Engineer: A leucine in a target loop sits against both the framework and the CDRs of this nanobody. The target is the DUF6385 domain-containing protein from Fonticella tunisiensis, possibly just one domain of it.

Target: MMAFVTFKEKTFNIDTTDDSYTTPAINTSKMKDGTFFVTNLSLLTDLNVKIQASADGITWVDDYSDLAPKAVAGPPVVYNPIAIAPLYFAKYYRLSLESDPPTEVKAAVKFVYQVF

Starting nanobody: QVQLVESGGGSVQAGGSLRLSCAASGYTPGILATAWFRQAPGKGDERVAVIASKSGKTNYADSVKGRFTISQDNAKNTVYLQMNSLKPEDTALYYCASESRIGPSEYEVNWGQGTQVTVSS

Folding the sequences together gives this model.
């Protein structure tokens, strides 16, 4: 059998002056499985993280959500990344991030996925 | 460029109250959030409360919800922690921290030196 699973990734480095941020839509029509790895870069505030799914890239529904905890200060700073994966099959996904309490979103996001 | 000085610590009996102050000086318009942390002997740091400077919205550790209140007085550049119904478990060094934007992609966190709170049974 000559078929292989390949891993691909998309990276979003987020540093905004807004208390919320939504990634561009990711076309997942040919994806098998994928996981968002989210690192909150704030030392004082947490991030509420929500996967949103869409059939058409226009109308969005909420999927799985979680909390990305703040980093821990020190030499060195210790980050607490989370992994979050969608519950629903969809043609498009995006990630919605909100700082809690609302300040400014600072995060590194990597979406790692399998393609046939 | 933000300096933080805590005050208001001391000793109280269980059930008592204290109010801590965190006075900020320097470049205070860049402050995004201020938090109170505590460190008890043999334990890691715990963030007990955080307030977002612009919105005034807050969050609390579960261990202090309903008993502690974080607030701010923008005219005095001061953040307070009102601690009610104190328990011996609340005994710790309390210190504040601020997170500031100091440039387009440049942030800093500044720490106070701390004020001791001791709660006797």
């Amino acid at each position: 059998m000559m078929a292989f699973v390949t891993f691909k990734e998309k990276t979003f480095n987020i540093d905004t002056t807004d208390d919320s941020y939504t990634t561009p839509a990711i076309n997942t029509s040919k994806m098998k499985d994928g996981t968002f790895f989210v690192t909150n870069l704030s030392l004082l505030t947490d991030l509420n993280v929500k996967i949103q799914a869409s059939a058409d890239g226009i109308t969005w529904v909420d999927d799985y959500s979680d909390l990305a905890p703040k980093a821990v200060a020190g030499p060195p700073v210790v980050y607490n990344p989370i992994a979050i994966a969608p519950l629903y099959f969809a043609k498009y996904y995006r990630l919605s991030l909100e700082s809690d309490p609302p300040t400014e979103v600072k995060a590194a996001v990597k979406f790692v996925y399998q393609v046939f | 460029q933000v300096q933080l000085v805590e005050s208001g610590g001391g000793s109280v009996q269980a059930g008592g109250s204290l109010r801590l102050s965190c006075a900020a000086s320097g470049y205070t318009p860049g402050i995004l959030a201020t938090a109170w942390f505590r460190q008890a002997p043999g334990k890691g740091d715990e963030r007990v409360a955080v307030i977002a400077s612009k919105s005034g919205k807050t969050n609390y550790a579960d261990s202090v919800k309903g008993r502690f209140t974080i607030s701010q007085d923008n005219a005095k550049n001061t953040v307070y922690l009102q601690m009610n119904s104190l328990k011996p478990e609340d005994t710790a060094l309390y210190y504040c921290a601020s997170e500031s934007r100091i440039g387009p992609s440049e942030y800093e966190v500044n720490w106070g030196q701390g004020t001791q709170v001791t709660v006797s049974s």

What surrounds that leucine?

Analyst: It is L44, in a largely loop-built site that also offers prolines P101 and P102 and acidic D15, D46, D100 and E104. Numbering is sequential along each chain, with no antibody scheme. All structures and outcomes here are model predictions, untested by experiment.

Engineer: What does S55R/T58F do in the binder's CDR2?

Analyst: Predicted affinity is essentially unchanged. S55 only grazes target P102, whereas arginine packs against it and forms a salt bridge with target D19. Position 58 stays at the fringe of target P101. The added contacts bring no net gain, so the starting design remains the current lead.

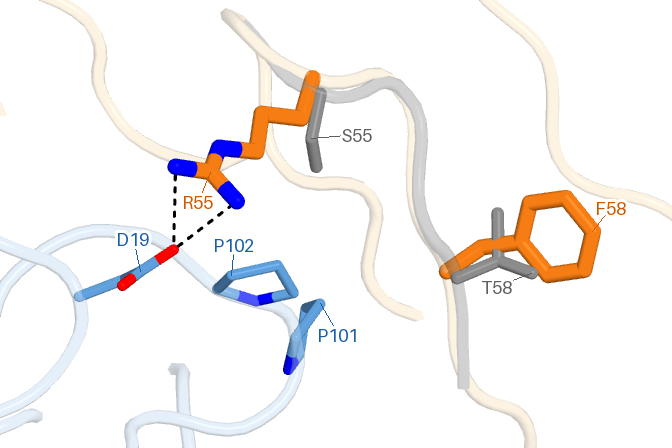
S55R/T58F near target D19, P101 and P102, with old side chains gray, new ones orange and target residues blue. Each close-up shows one of several predicted models, with close polar atoms joined by dashes; the discussion ignores those that don't recur across predictions.

Engineer: And E99H, in CDR3?

Analyst: The mutant is far less likely to bind, by the model. Binder E99 hydrogen-bonds to target S42, packs against S42 and L44, and pairs with K106. Histidine gives no reliable complex, perhaps because a mostly neutral ring cannot replace that carboxylate.

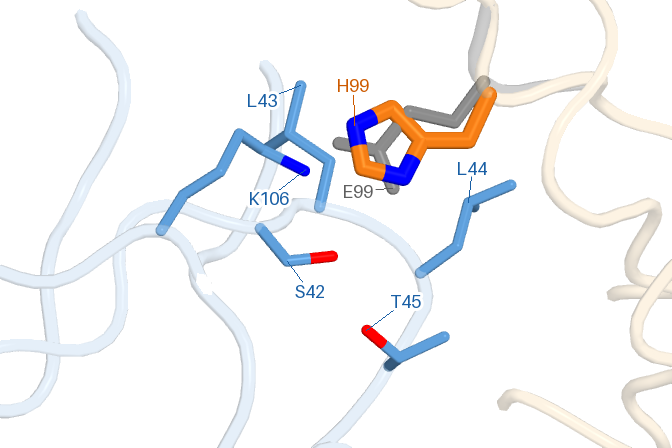
E99H overlaid on the earlier pose, near target S42, L44 and K106.

Engineer: How does V50F/P104K fare?

Analyst: It is predicted to be very damaging. Binder V50 rests on target P101, while binder P104 in CDR3 skims target D15. The mutant cannot be placed with confidence. Phenylalanine may crowd the target proline, or losing the binder's proline may loosen CDR3.

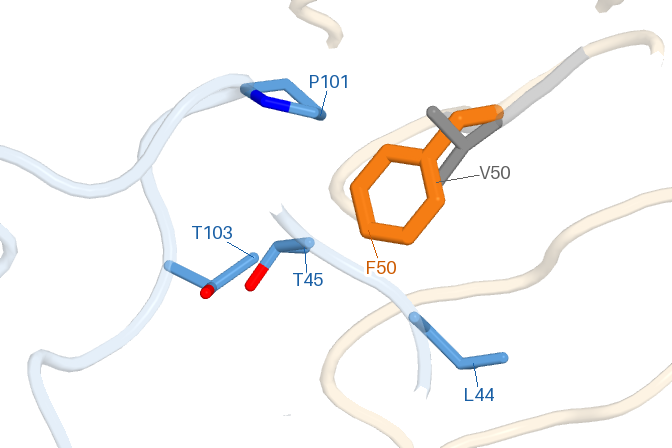
V50F overlaid on the earlier pose, near target L44, T45 and P101.

Engineer: What about A33M, in CDR1?

Analyst: Predicted affinity is much lower. The alanine lies just within reach of target L44, T45 and T103, and methionine yields no dependable pose. I infer that the gap is too small for it.

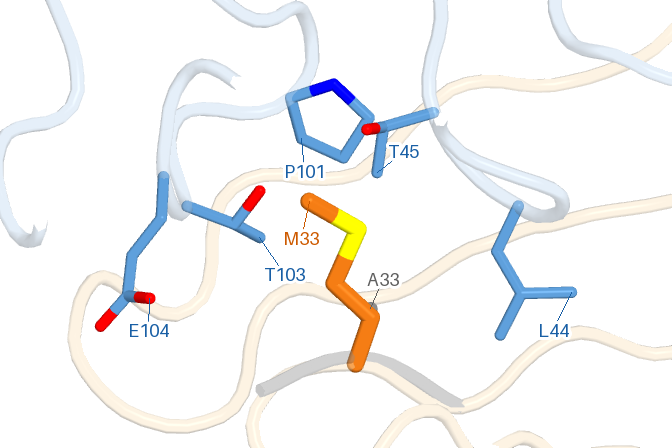
A33M overlaid on the earlier pose, near target L44, T45 and T103.

Engineer: What happens with A52K?

Analyst: This mutant is far inferior by the score. A52 in CDR2 sits against target P101, and with lysine the binding arrangement becomes uncertain. A long, charged chain probably fits badly where a methyl group meets a proline ring.

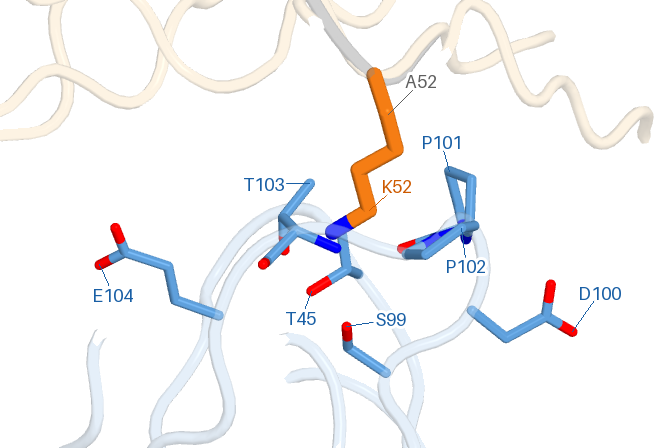
A52K overlaid on the earlier pose, near target D100, P101 and P102.

Engineer: And S55N/Y107T?

Analyst: It is predicted to bind more tightly and becomes the current lead. Binder N55 hydrogen-bonds to the backbone of target P102, which serine hardly reached. In CDR3, Y107 hydrogen-bonded to target D15 and E104 and packed against D15 and K106; threonine instead hydrogen-bonds to K106.

Binder E99 also loses its salt bridge to K106, and binder S105 its hydrogen bond to D15. The gain comes despite these losses, and neither edit can be credited alone.

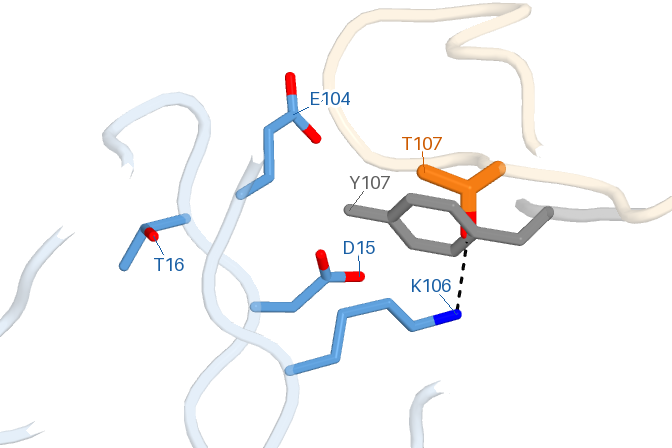
Y107T near target D15, E104 and K106.

Engineer: What does T58V do on that background?

Analyst: It is predicted to be tolerated, with no real gain, so the current lead stands. Valine, like threonine, only brushes target P101, suggesting that the hydroxyl matters little.

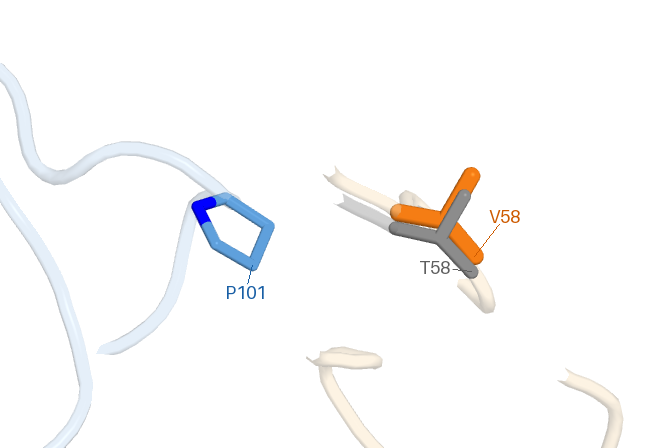
T58V near target P101.

Engineer: How about A33L?

Analyst: The model makes it much less likely to bind. Leucine replaces alanine's slight contact with target L44, T45 and T103, and no convincing complex emerges. As with methionine, lack of room is a plausible cause.

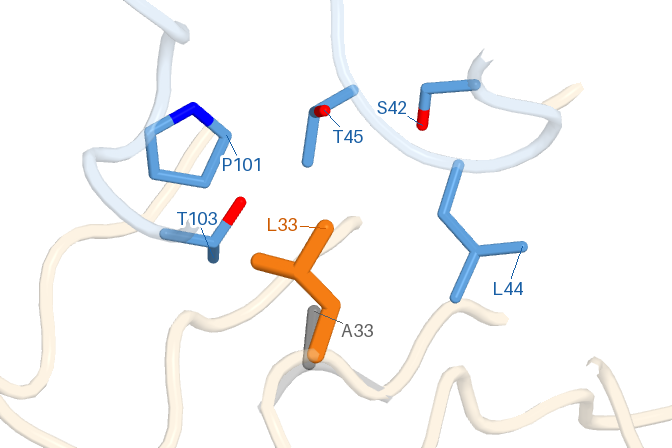
A33L overlaid on the earlier pose, near target L44, T45 and T103.

Engineer: What about A97P/S105R, in CDR3?

Analyst: It is predicted to bind more weakly. Proline packs against target L44, which alanine only grazed, but arginine stays as marginal to target D15 as serine was. Binder R101 loses its hydrogen bond to the backbone of target T16, so either edit may have shifted the loop.

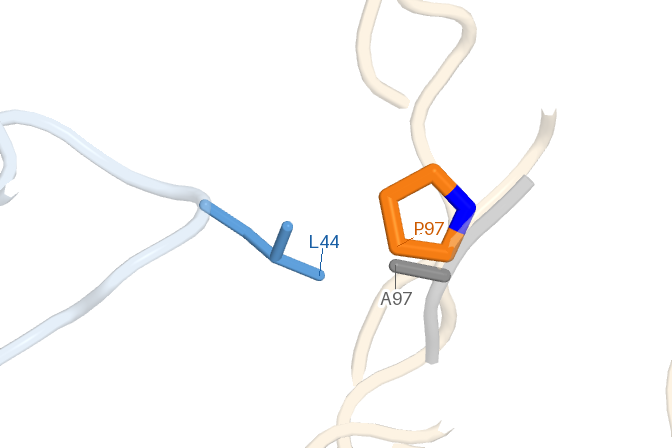
A97P near target L44.

Engineer: And L32Y, in CDR1?

Analyst: Predicted affinity is higher, making this the current lead. Leucine packs against target E104 in the preceding design; tyrosine covers T103 as well, and binder R101 gains packing against target T17. A broad ring with a polar tip plausibly suits this polar surface.

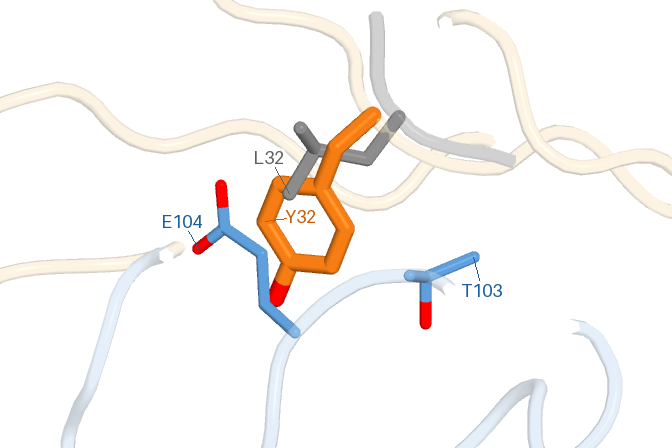
L32Y near target T103 and E104.

Engineer: How does E99Q/E106L do?

Analyst: It is far inferior by the score. In the current lead, binder E99 hydrogen-bonds to target S42 and the L43 backbone and packs against S42 and L44, while binder E106 is peripheral to target D15. The mutant has no trustworthy pose. Glutamine may be a poorer hydrogen-bond acceptor here, though the leucine could also be responsible.

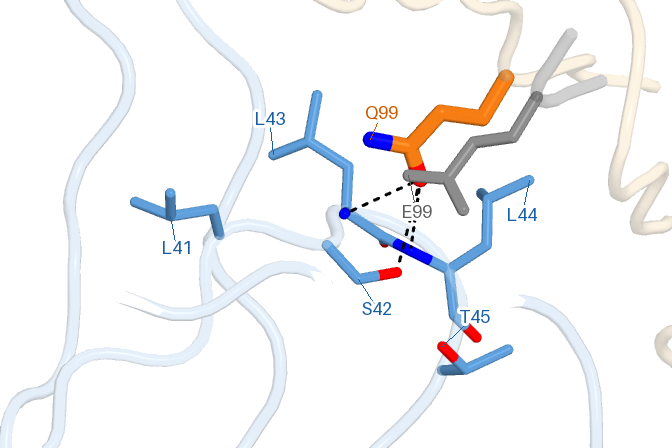
E99Q near target S42, L43 and L44.

Engineer: What about A52M/K54P, in CDR2?

Analyst: Much weaker binding is predicted. A52 packs against target P101 and K54 hardly reaches target T17; with both replaced, the placement is unreliable. Methionine could crowd P101, as lysine may have, or proline could distort CDR2.

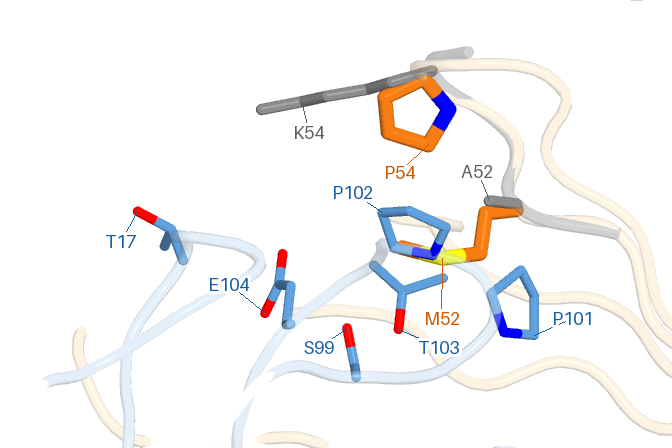
A52M/K54P overlaid on the earlier pose, near target T17, P101 and P102.

Engineer: And Y32Q/R101Y?

Analyst: The pair is predicted to be severely damaging. It removes the ring lying on target T103 and E104, along with the arginine that forms salt bridges to target D15 and E104 and packs against T17. No credible complex remains. Losing the positive charge beside those acids is a likely cost, but it is not isolated here.

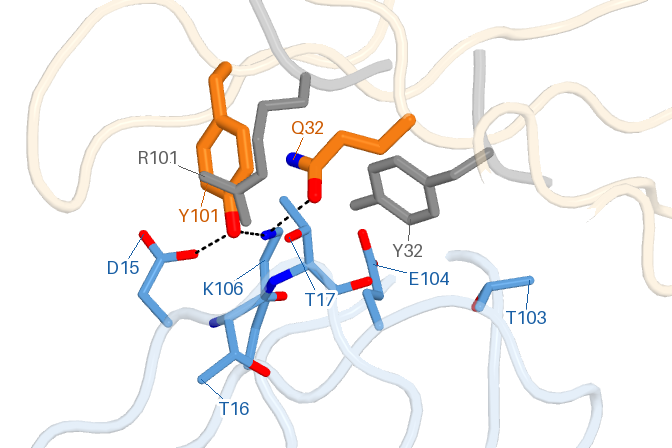
Y32Q/R101Y near target D15, T17, T103 and E104.

Engineer: What does E99L do?

Analyst: Predicted affinity is far lower, and the model settles on no clear pose. Leucine could in principle pack against target L44, but it cannot make glutamate's hydrogen bonds to S42 and the L43 backbone. Hydrophobic contact alone seems insufficient.

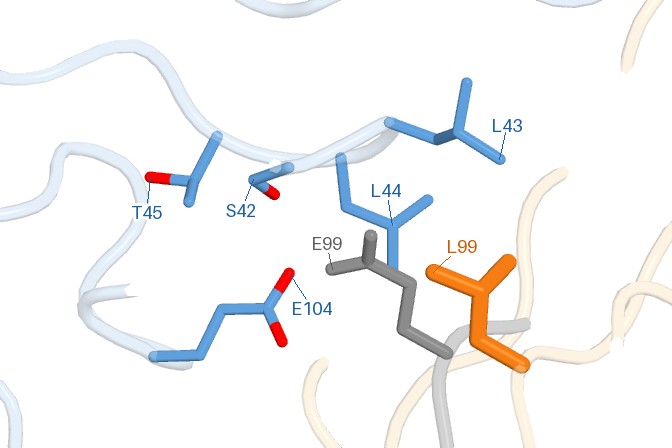
E99L near target S42, L43 and L44.

Engineer: How about E99W/T107E?

Analyst: Binding is far less likely, by the model. The mutant gives up binder E99's bonds to the target's S42 loop and T107's hydrogen bond to target K106, and its pose is unresolved. Glutamate at 107 might pair with that lysine, but nothing shows it does. The result fits a need for the carboxylate at 99, without proving it.

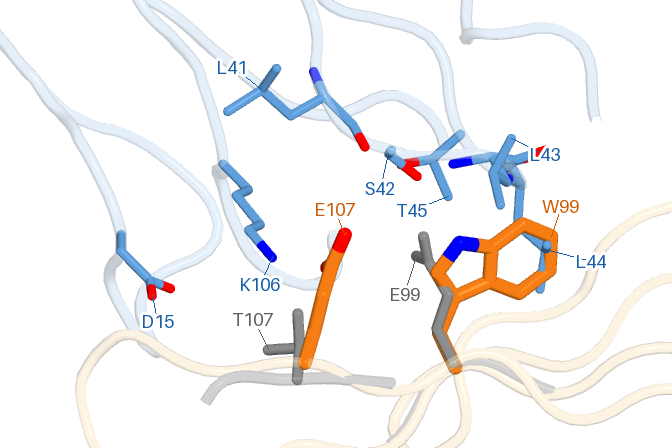
E99W/T107E overlaid on the earlier pose, near target S42, L44 and K106.

Engineer: And T34V/T58W?

Analyst: This mutant is superior by the score and becomes the current lead. Before and after, position 34 in CDR1 only skims target L44, and position 58 in CDR2 only skims target P101. The contacts explain neither the gain nor which edit supplies it.

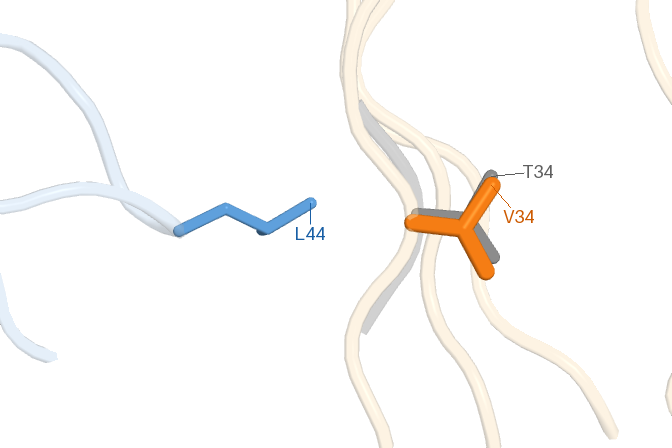
T34V near target L44.

Engineer: What happens with K54E/N59W?

Analyst: Predicted affinity is much lower. Binder K54 is at the edge of target T17, and binder N59 hydrogen-bonds to target D100. The mutant has no well-defined placement. Tryptophan may disrupt that bond, or glutamate may be unwelcome near this acidic surface.

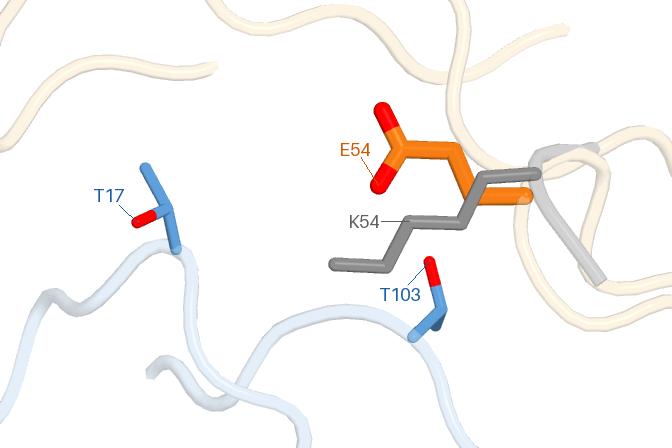
K54E overlaid on the earlier pose, near target T17 and T103.

Engineer: Which design comes out best overall?

Analyst: The one carrying L32Y/T34V/S55N/T58W/Y107T. It is far superior to the start by the score, and its predicted interface is confident.

Final nanobody: QVQLVESGGGSVQAGGSLRLSCAASGYTPGIYAVAWFRQAPGKGDERVAVIASKNGKWNYADSVKGRFTISQDNAKNTVYLQMNSLKPEDTALYYCASESRIGPSETEVNWGQGTQVTVSS

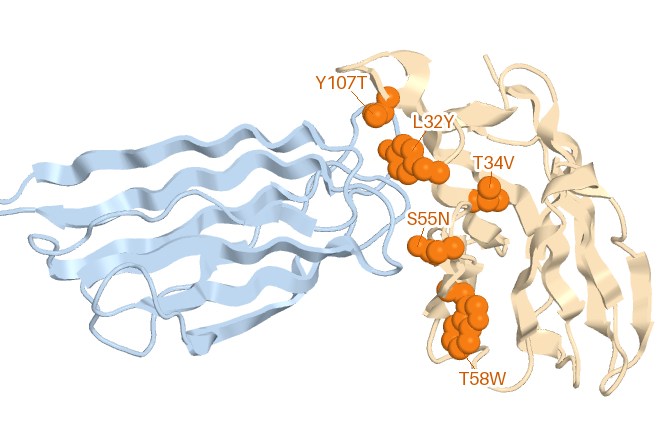
The final complex, with the target pale blue, the binder pale orange and side chains that differ from the start as orange spheres.

Engineer: So what does this target want from a binder?

Analyst: The predictions favor nonpolar cover for its leucine loop, edged with polar partners. Binder A35, F37 and A97 pack against target L44, V109 against L43 and W111 against A73. Framework R47 bonds to the L44 backbone and pairs with D46. Binder E99 hydrogen-bonds to target S42, and every mutant replacing it fares far worse.

Against target P101, the model favors compact V50 and A52, with polar N55 and N59 bonding to the P102 backbone and D100. It favors aromatic Y32 over target T103 and E104, positive R101 between D15 and E104, and accepts small, polar T107 at K106. Several of these preferences rest on paired edits or on contacts alone.

Binder position 58 accepts varied side chains. The predictions argue against enlarging binder A33 or A52, replacing E99, or assuming that an extra contact means tighter binding.